# Minibinder mutations against an archaeal peptidase A2 domain protein

The target is a peptidase A2 domain-containing protein from unclassified Candidatus Bathyarchaeota.

Target sequence: MIVKAEVTLKGLRGSEKCRALVDTGAIMTVVDRSLAEAIGVTYTSRKRSLTSATGHKLVGEIAIVRELTVEDEVLDYEKVLVVEFDGEVKKALRKLDVNDSIILGVTSVELASFLPDTTTGKLRKIEAFLF

Starting minibinder sequence: SKEEEEDEEEEEEEEEEYREEAEILVEFQDIEEEEYIEFLRELRRRKNPNSNPEIVERIAEYKEIRERNIEMFEAIIERRRRRREEAS

In silico complex, binder last:
């Protein structure tokens, strides 16, 4: 099953709560530029490219989100890659019934003490795997 | 209007300094994250379904390091803010 999670991004200017695709092939969380601008992120002068699970190469600028909440866990000063999502990416995300402006990366998920569970399509707390 | 110009200049300087501090934080995070990500990739290559205790411990260590880096970042920001206030 495709894994989805509830996230809240809080920046310097605003906040956005959304349902995000969890992409275990994405090492860093990726945010569309329009969403990043709406909440107000702090850009750095550093750029990076990532390859998504679908094989698309995404090139963007590294920024800091003041607060990224994954389900019930808060991450302060979370690093994200800000990219201009093209129409193909947005269309693919909408077909998956998730927000079309964010892809939650594996580092954010695990830093929040979750692992993706493809059998349920949800995140599971690390404690649930200690049996 | 002179007050307005000074406020705009001060705001621009603050944003540039905050951006510089954010670059420092990202550099710290990159160093620590690279080691952590390589650890996770090694665990996945081994196909070990009972590596959960190792994952939990490593995640806890990473969170501690990240919290320390964030505390250092916040201290740098606060120290620079106070120096600006004292110099004015």
């Amino acid at each position: 099953m495709i894994v989805k999670a509830e996230v809240t991004l809080k920046g310097l200017r605003g906040s956005e709560k959304c349902r995000a695709l969890v992409d275990t092939g994405a090492i860093m969380t990726v945010v569309d530029r329009s969403l990043a601008e709406a909440i107000g992120v702090t850009y750095t002068s550093r750029k990076r490219s990532l390859t998504s699970a679908t094989g698309h190469k995404l090139v963007g600028e590294i920024a800091i989100v003041r607060e990224l909440t994954v389900e019930d866990e808060v991450l302060d000063y979370e690093k994200v890659l800000v990219v201009e999502f093209d129409g193909e990416v947005k269309k693919a995300l909408r077909k998956l019934d998730v927000n079309d402006s964010i892809i939650l990366g594996v580092t954010s998920v695990e830093l929040a003490s979750f692992l993706p569970d493809t059998t349920t399509g949800k995140l599971r707390k690390i404690e649930a795997f200690l049996f | 209007s002179k007050e307005e110009e000074e406020d705009e200049e001060e705001e621009e300087e603050e944003e540039e300094e905050y951006r510089e501090e954010a670059e420092i934080l990202v550099e710290f995070q990159d160093i620590e994250e690279e080691e952590y990500i390589e650890f996770l990739r090694e665990l996945r290559r081994r196909k070990n379904p009972n590596s959960n205790p190792e994952i939990v411990e490593r995640i806890a260590e990473y969170k501690e390091i990240r919290e320390r880096n964030i505390e250092m970042f916040e201290a740098i920001i606060e120290r620079r803010r106070r120096r600006r206030e004292e110099a004015s």

All structures and binding outcomes here are computed predictions, not laboratory measurements.

## 1. Binder position 23

This candidate has glycine in place of Glu23, a first-helix residue that rests against the target's Thr44 and Ser45 and hydrogen-bonds to Ser45. What does the mutation do to binding?

Prediction: It strengthens binding greatly, and the candidate becomes the working design. Glycine only grazes target Thr44 and Arg46, but the binder shifts, and its Glu20 and Glu27 form salt bridges with Arg46. Binder Leu25 and Val26 lose some packing, and Glu33 approaches the target's like-charged Glu78. Removing the side chain probably lets the helix settle into a better position overall.

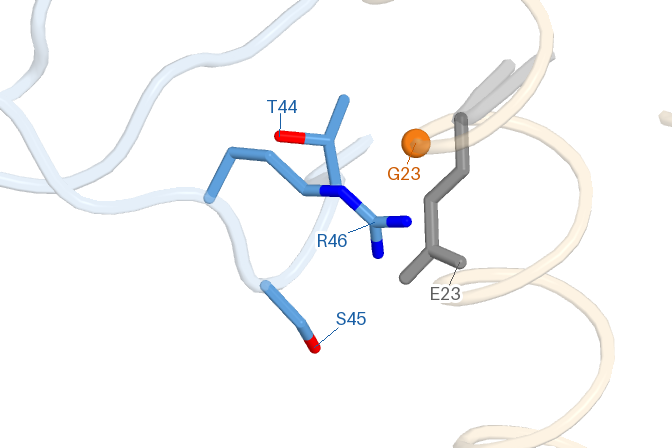
Glycine in place of Glu23 near target Thr44, Ser45 and Arg46, with the old side chain gray, the new residue orange and target residues blue. Only one of the repeated predictions is pictured each time, with dashes for its possible hydrogen bonds; the description keeps to bonds found in a majority of the models.

## 2. Binder position 37

Ile37, further along the first helix, touches the target's Leu111. Is complex formation favoured or disfavoured by leucine in place of Ile37?

Prediction: Neither, so the working design stays. Leucine touches target Thr107 as well as Leu111, and the two similarly sized hydrophobic side chains appear interchangeable.

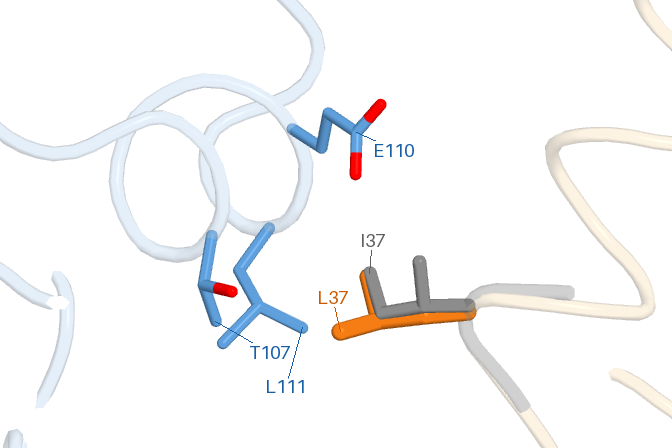
Leucine in place of Ile37, with target Thr107, Glu110 and Leu111.

## 3. Binder position 74

Glu74, on the second helix, lies against the target's Tyr77. Would aspartate in place of Glu74 strengthen the binder's grip?

Prediction: Yes, binding strengthens, and the mutation joins the working design. Aspartate keeps the contact and adds a hydrogen bond to Tyr77, although binder Glu33 loses a salt bridge with target Lys79. The shorter side chain probably holds its carboxylate at a better distance from the tyrosine hydroxyl.

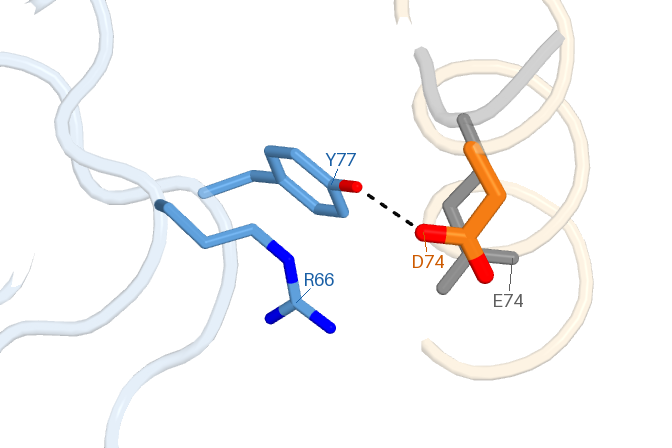
Aspartate in place of Glu74, with target Arg66 and Tyr77.

## 4. Binder position 44

Arg44, late in the first helix, forms a salt bridge with the target's Glu110 and leans on Leu115. What does glutamine in place of Arg44 do to binding?

Prediction: Nothing notable, and arginine is retained. Glutamine preserves the Leu115 contact without the salt bridge, suggesting that this charge pair contributes little.

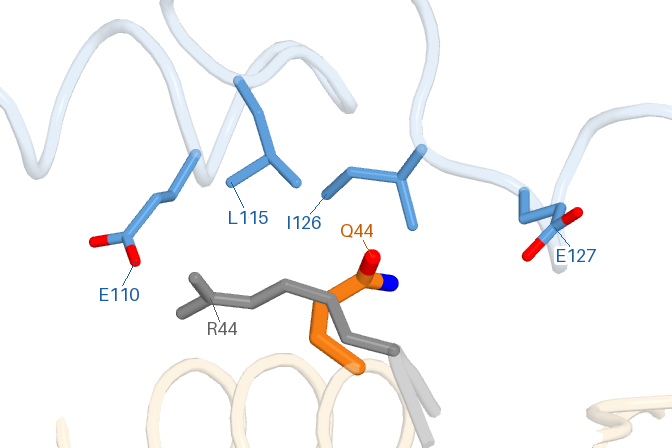
Glutamine in place of Arg44, with target Glu110, Leu115, Ile126 and Glu127.

## 5. Binder positions 26 and 73

Val26 and Phe73 reach the target's Ile64 from different helices, and Phe73 also meets target Tyr77. Is complex formation favoured or disfavoured by phenylalanine in place of Val26 together with aspartate in place of Phe73?

Prediction: Strongly disfavoured, and the pair is dropped. No reliable bound arrangement emerges. A rigid ring might crowd position 26, while aspartate would bring charge to a hydrophobic patch, but their effects cannot be separated.

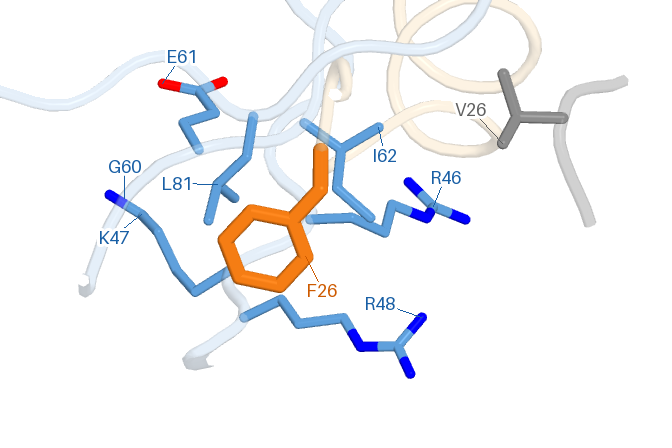
Phenylalanine in place of Val26, overlaid on the earlier pose, near target Arg46, Arg48, Ile62 and Leu81.

## 6. Binder positions 30 and 77

The binder's Asp30 makes a salt bridge with target Lys79, and its Ile77 touches target Leu12. Would serine in place of Asp30, with histidine in place of Ile77, tighten the grip?

Prediction: No, binding stays roughly where it was, and neither is kept. Serine hydrogen-bonds to Lys79, while histidine hydrogen-bonds to target Thr42 and contacts target Tyr77. The new interactions may simply balance those given up.

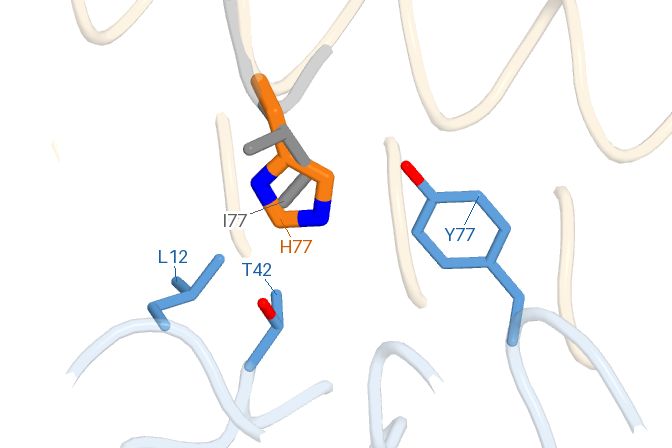
Histidine in place of Ile77, with target Leu12, Thr42 and Tyr77.

## 7. Binder positions 37 and 40

In the working design, Ile37 sits against the target's Glu110 and Leu111, and Leu40 against Phe129. What do serine in place of Ile37 and asparagine in place of Leu40 do to binding?

Prediction: They weaken it severely and are discarded. The binder cannot be placed with confidence. Short polar side chains probably cover this largely hydrophobic surface poorly, though either mutation could be responsible.

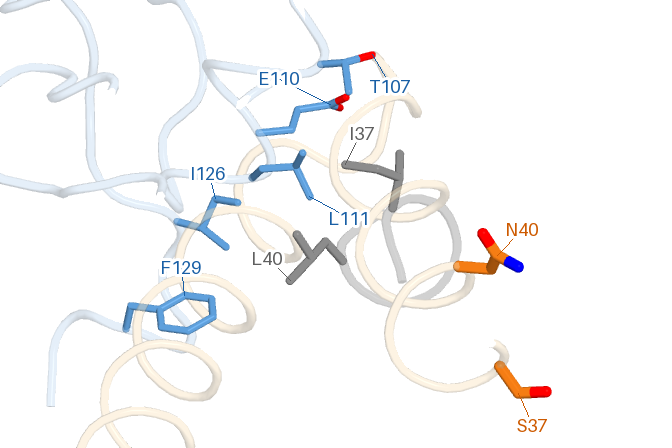
Serine in place of Ile37 and asparagine in place of Leu40, overlaid on the earlier pose, near target Glu110, Leu111 and Phe129.

## 8. Binder position 66

Arg66, on the second helix, hydrogen-bonds to the backbone of the target's Asp76. Is complex formation favoured or disfavoured by phenylalanine in place of Arg66?

Prediction: Heavily disfavoured, so arginine stays. The binder moves, with the new ring meeting target Phe131. Binder Glu33 gains salt bridges with target Arg48 and Lys79, but Arg19 leaves target Tyr43 and Thr44, and Glu20 leaves Arg46. Phenylalanine cannot supply the hydrogen bond and may draw the binder toward a poorer fit.

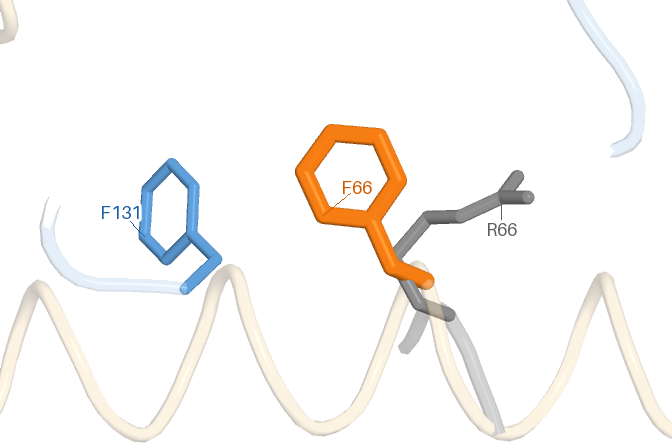
Phenylalanine in place of Arg66 beside target Phe131, with the old binder overlaid on the new pose.

## 9. Binder positions 30 and 33

On the first helix, Asp30 pairs with the target's Lys79, while Glu33 touches Leu111 and lies near the similarly charged Glu78. Would methionine in place of Asp30, with glutamine in place of Glu33, strengthen the grip?

Prediction: Yes, binding improves, and both enter the working design. Methionine nestles against target Met28, Ile62 and Lys79. Glutamine keeps the Leu111 contact and hydrogen-bonds to Lys79. Binder Val26 also gains contact with target Thr44 and Ile62, and Glu27 with Arg46. Added hydrophobic burial and relief of charge repulsion are both plausible causes, and neither mutation can claim the gain alone.

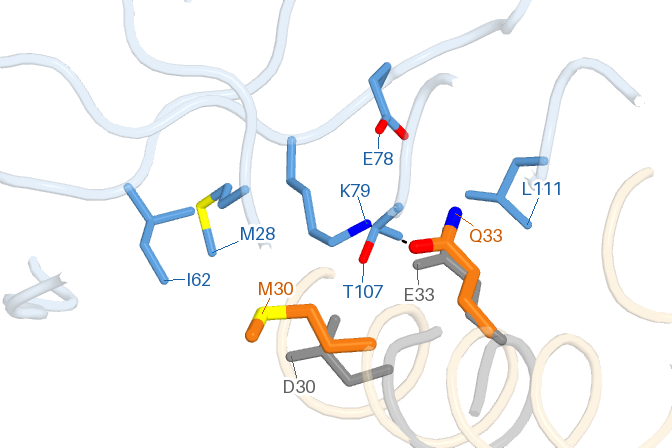
Methionine in place of Asp30 and glutamine in place of Glu33, with target Met28, Ile62, Glu78, Lys79 and Leu111.

## 10. Binder position 70

Ile70, on the second helix, rests on the target's Asp76 and Tyr77. What does valine in place of Ile70 do to binding?

Prediction: Binding holds steady, and isoleucine remains. Valine reaches the same residues, so isoleucine's extra carbon seems dispensable.

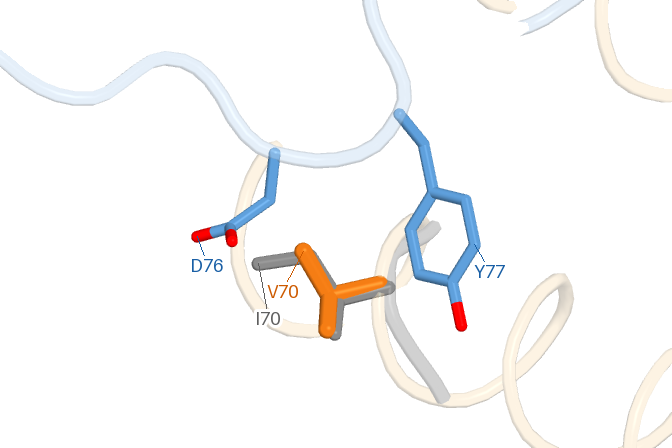
Valine in place of Ile70, with target Asp76 and Tyr77.

## 11. Binder positions 37 and 62

Ile37 now contacts the target's Thr107 and Leu111, while Tyr62 on the second helix just brushes Leu111. Is complex formation favoured or disfavoured by tyrosine in place of Ile37 plus aspartate in place of Tyr62?

Prediction: Strongly disfavoured, and both are rejected. The new tyrosine lies against target Glu110, as does binder Leu40, and aspartate finds no lasting partner. Binder Arg41 loses its salt bridge with Glu110, and Val26 parts from target Ile62. The ring may be too bulky for position 37, although replacing Tyr62 could also disturb the binder's own packing.

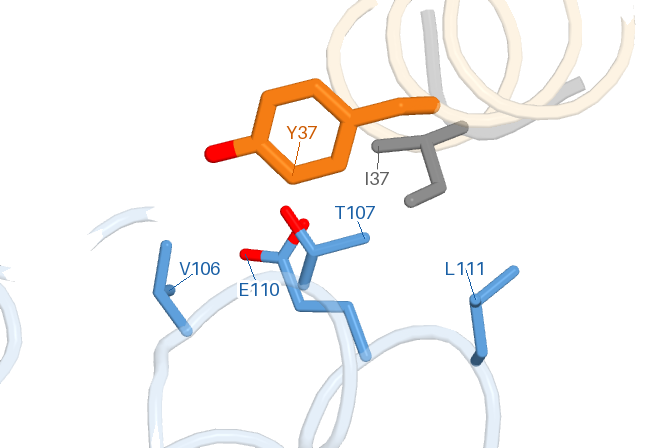
Tyrosine in place of Ile37, with target Val106, Thr107, Glu110 and Leu111.

## 12. Binder position 37

Ile37 still touches target Thr107 and Leu111, and the working design has changed since candidate 2. Would leucine in place of Ile37 strengthen the grip in this setting?

Prediction: No, binding is about the same, and isoleucine stays. Leucine keeps these contacts and also reaches target Glu110. A medium-sized aliphatic side chain seems sufficient here, however it branches.

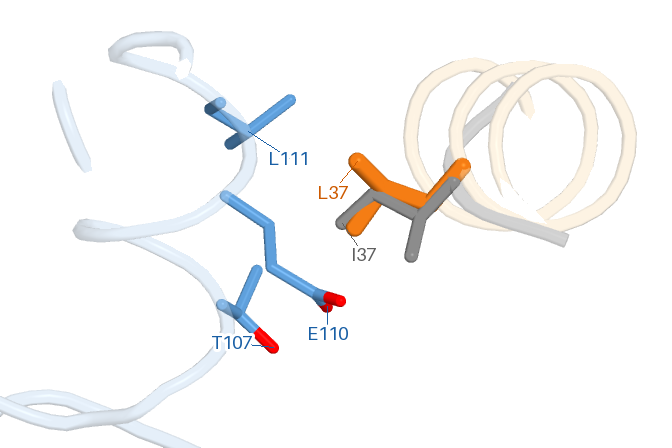
Leucine in place of Ile37, with target Thr107, Glu110 and Leu111.

## 13. Binder positions 40 and 44

Leu40 lies against the target's Phe129, and Arg44 pairs with Glu110 while touching Leu115. What do aspartate in place of Leu40 and leucine in place of Arg44 do to binding?

Prediction: They weaken it sharply, and neither is carried forward. The complex has no dependable arrangement. Since glutamine was tolerated at position 44, the lost salt bridge alone is an unlikely explanation. Aspartate may be repelled by Glu110, but leucine's share remains unknown.

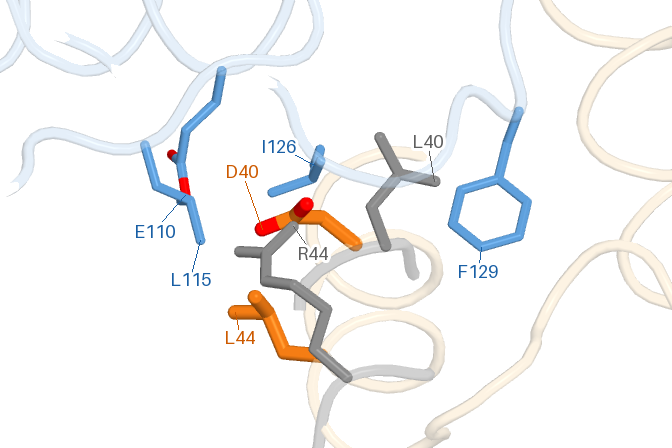
Aspartate in place of Leu40 and leucine in place of Arg44, overlaid on the earlier pose, near target Glu110, Leu115 and Phe129.

## 14. Binder position 40

This candidate has arginine in place of Leu40, the residue touching target Phe129. Is complex formation favoured or disfavoured?

Prediction: Neither, and leucine is retained. Arginine forms a salt bridge with target Glu110, and the binder repositions. Its Leu25 gains contact with target Tyr77 and its Gln29 with Lys79, while Gln33 and Ile37 leave target Leu111 and Glu20 leaves Arg46. These exchanges apparently cancel, so a long, positive side chain can serve here too.

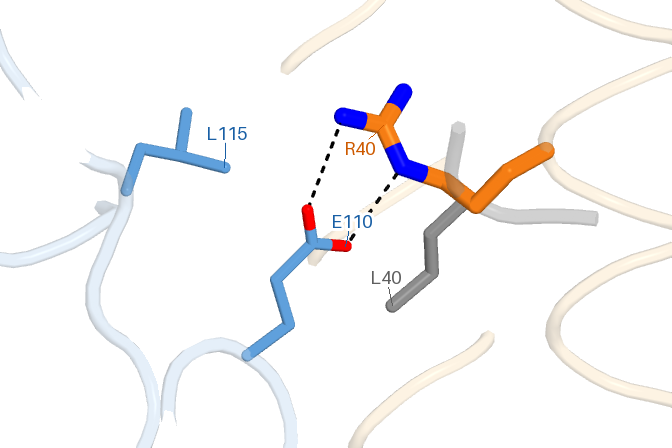
Arginine in place of Leu40, with target Glu110 and Leu115 and the old binder overlaid on the new pose.

## 15. Binder position 77

The binder's Ile77 meets the target's Leu12, a loop residue. Would leucine in place of Ile77 improve the grip?

Prediction: No, binding scarcely changes, and the mutation is left out. Leucine touches Leu12 and also target Tyr77. Together with the earlier histidine candidate, this suggests a permissive position.

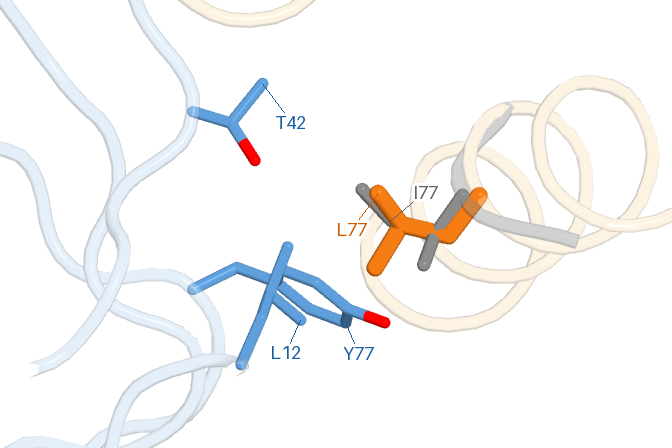
Leucine in place of Ile77, with target Leu12, Thr42 and Tyr77.

## 16. Binder position 24

Ile24, on the first helix, makes only glancing contact with the target's Arg46. What does phenylalanine in place of Ile24 do to binding?

Prediction: Nothing notable, so the working design stands. The ring also just skims Arg46, probably leaving its added bulk outside the interface.

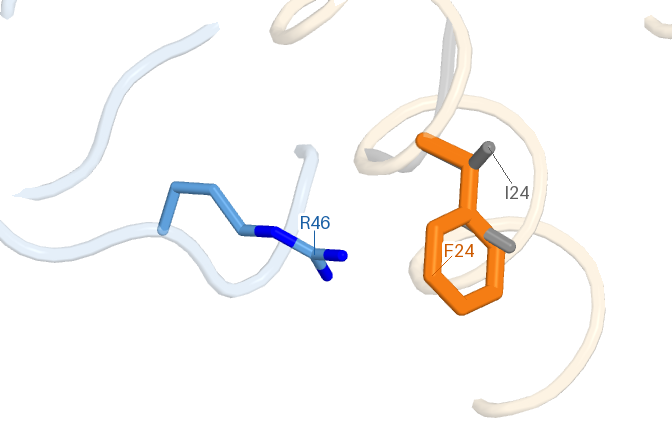
Phenylalanine in place of Ile24, with target Arg46.

## 17. Binder position 26

Val26 sits among the target's Thr44, Ile62 and Ile64. Is complex formation favoured or disfavoured by methionine in place of Val26?

Prediction: Neither, and valine stays. Methionine keeps these contacts and reaches target Arg46, while binder Tyr18 gains a hydrogen bond to target Thr42. However, binder Glu27 loses packing with Arg46, and Met30 with Ile62. The flexible chain seems to fit at its neighbours' expense.

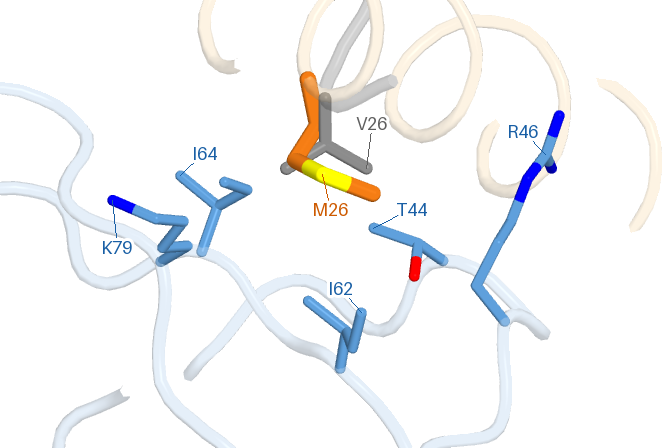
Methionine in place of Val26, with target Thr44, Arg46, Ile62, Ile64 and Lys79.

## 18. Binder position 85

Glu85, near the end of the second helix, has no persistent contact with the target. Would alanine in place of Glu85 strengthen the grip?

Prediction: No, binding stays much as it was, and the mutation is not adopted. Alanine makes no lasting contact either, as expected away from the interface.

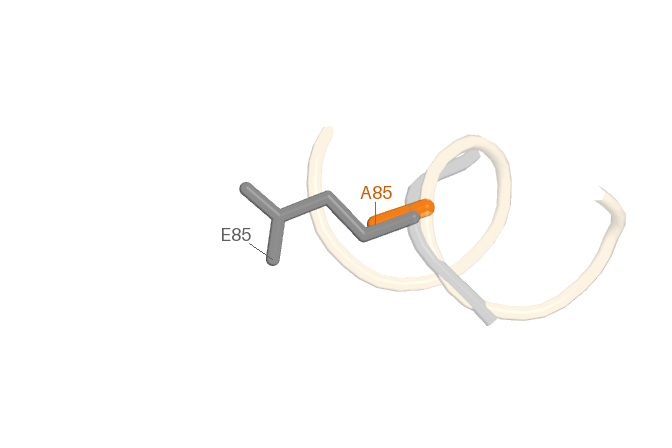
Alanine in place of Glu85, with no target residue near enough to draw.

## 19. Binder positions 36 and 73

Tyr36, on the first helix, has no regular partner on the target, whereas Phe73 lies against target Ile64 and Tyr77. What do valine in place of Tyr36 and valine in place of Phe73 do to binding?

Prediction: They weaken it greatly and are set aside. No trustworthy binding position is found. Valine may be too small to fill the space left by Phe73, echoing candidate 5, though losing Tyr36 could also unsettle the binder's fold.

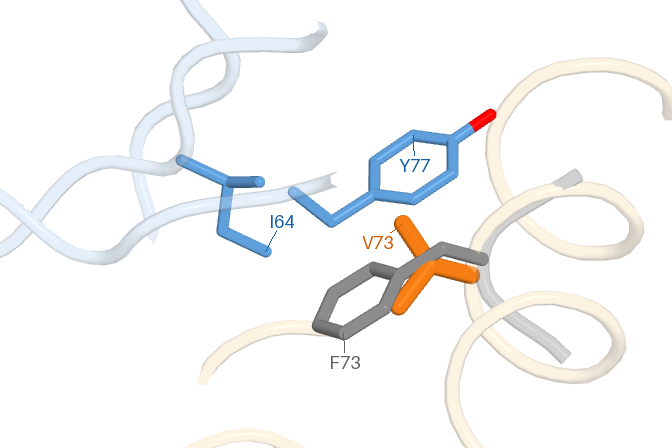
Valine in place of Phe73, with target Ile64 and Tyr77.

## The final design and what the target wants

The best design overall is candidate 9, which carries Gly23, Met30, Gln33 and Asp74. It is predicted to bind far better than the starting design, with a confidently modelled interface.

Final sequence: SKEEEEDEEEEEEEEEEYREEAGILVEFQMIEQEEYIEFLRELRRRKNPNSNPEIVERIAEYKEIRERNIEMFDAIIERRRRRREEAS

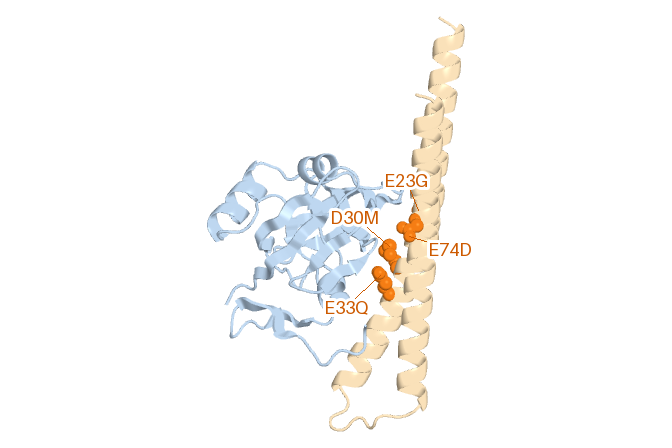
The whole final complex, with the target pale blue, the binder pale orange and the side chains that differ from the start as orange spheres.

The predictions favour a hydrophobic centre, with binder Val26, Met30 and Phe73 covering the target's Met28, Ile62, Ile64 and Tyr77 between them. Position 26 accepts valine or methionine. Keeping the ring at 73 looks prudent, although it was only replaced alongside other mutations.

Around that centre, they favour glycine at binder position 23, with acidic residues at 20 and 27 pairing with target Arg46. They also favour aspartate at 74 to hydrogen-bond to target Tyr77, and neutral glutamine at 33, tested together with Met30, near target Glu78 and Lys79. Arginine is preferred to phenylalanine at 66, even though it shows no steady target contact in the final model.

Against the target helix bearing Thr107, Glu110 and Leu111, the modelled preference is isoleucine or leucine at binder position 37, and leucine or arginine at 40. Positions 24, 44, 70, 77 and 85 each tolerate a substitution without predicted gain. The combinations to avoid, judging by the predictions, put serine or tyrosine at 37, a short polar or acidic residue at 40, or a small side chain at 73.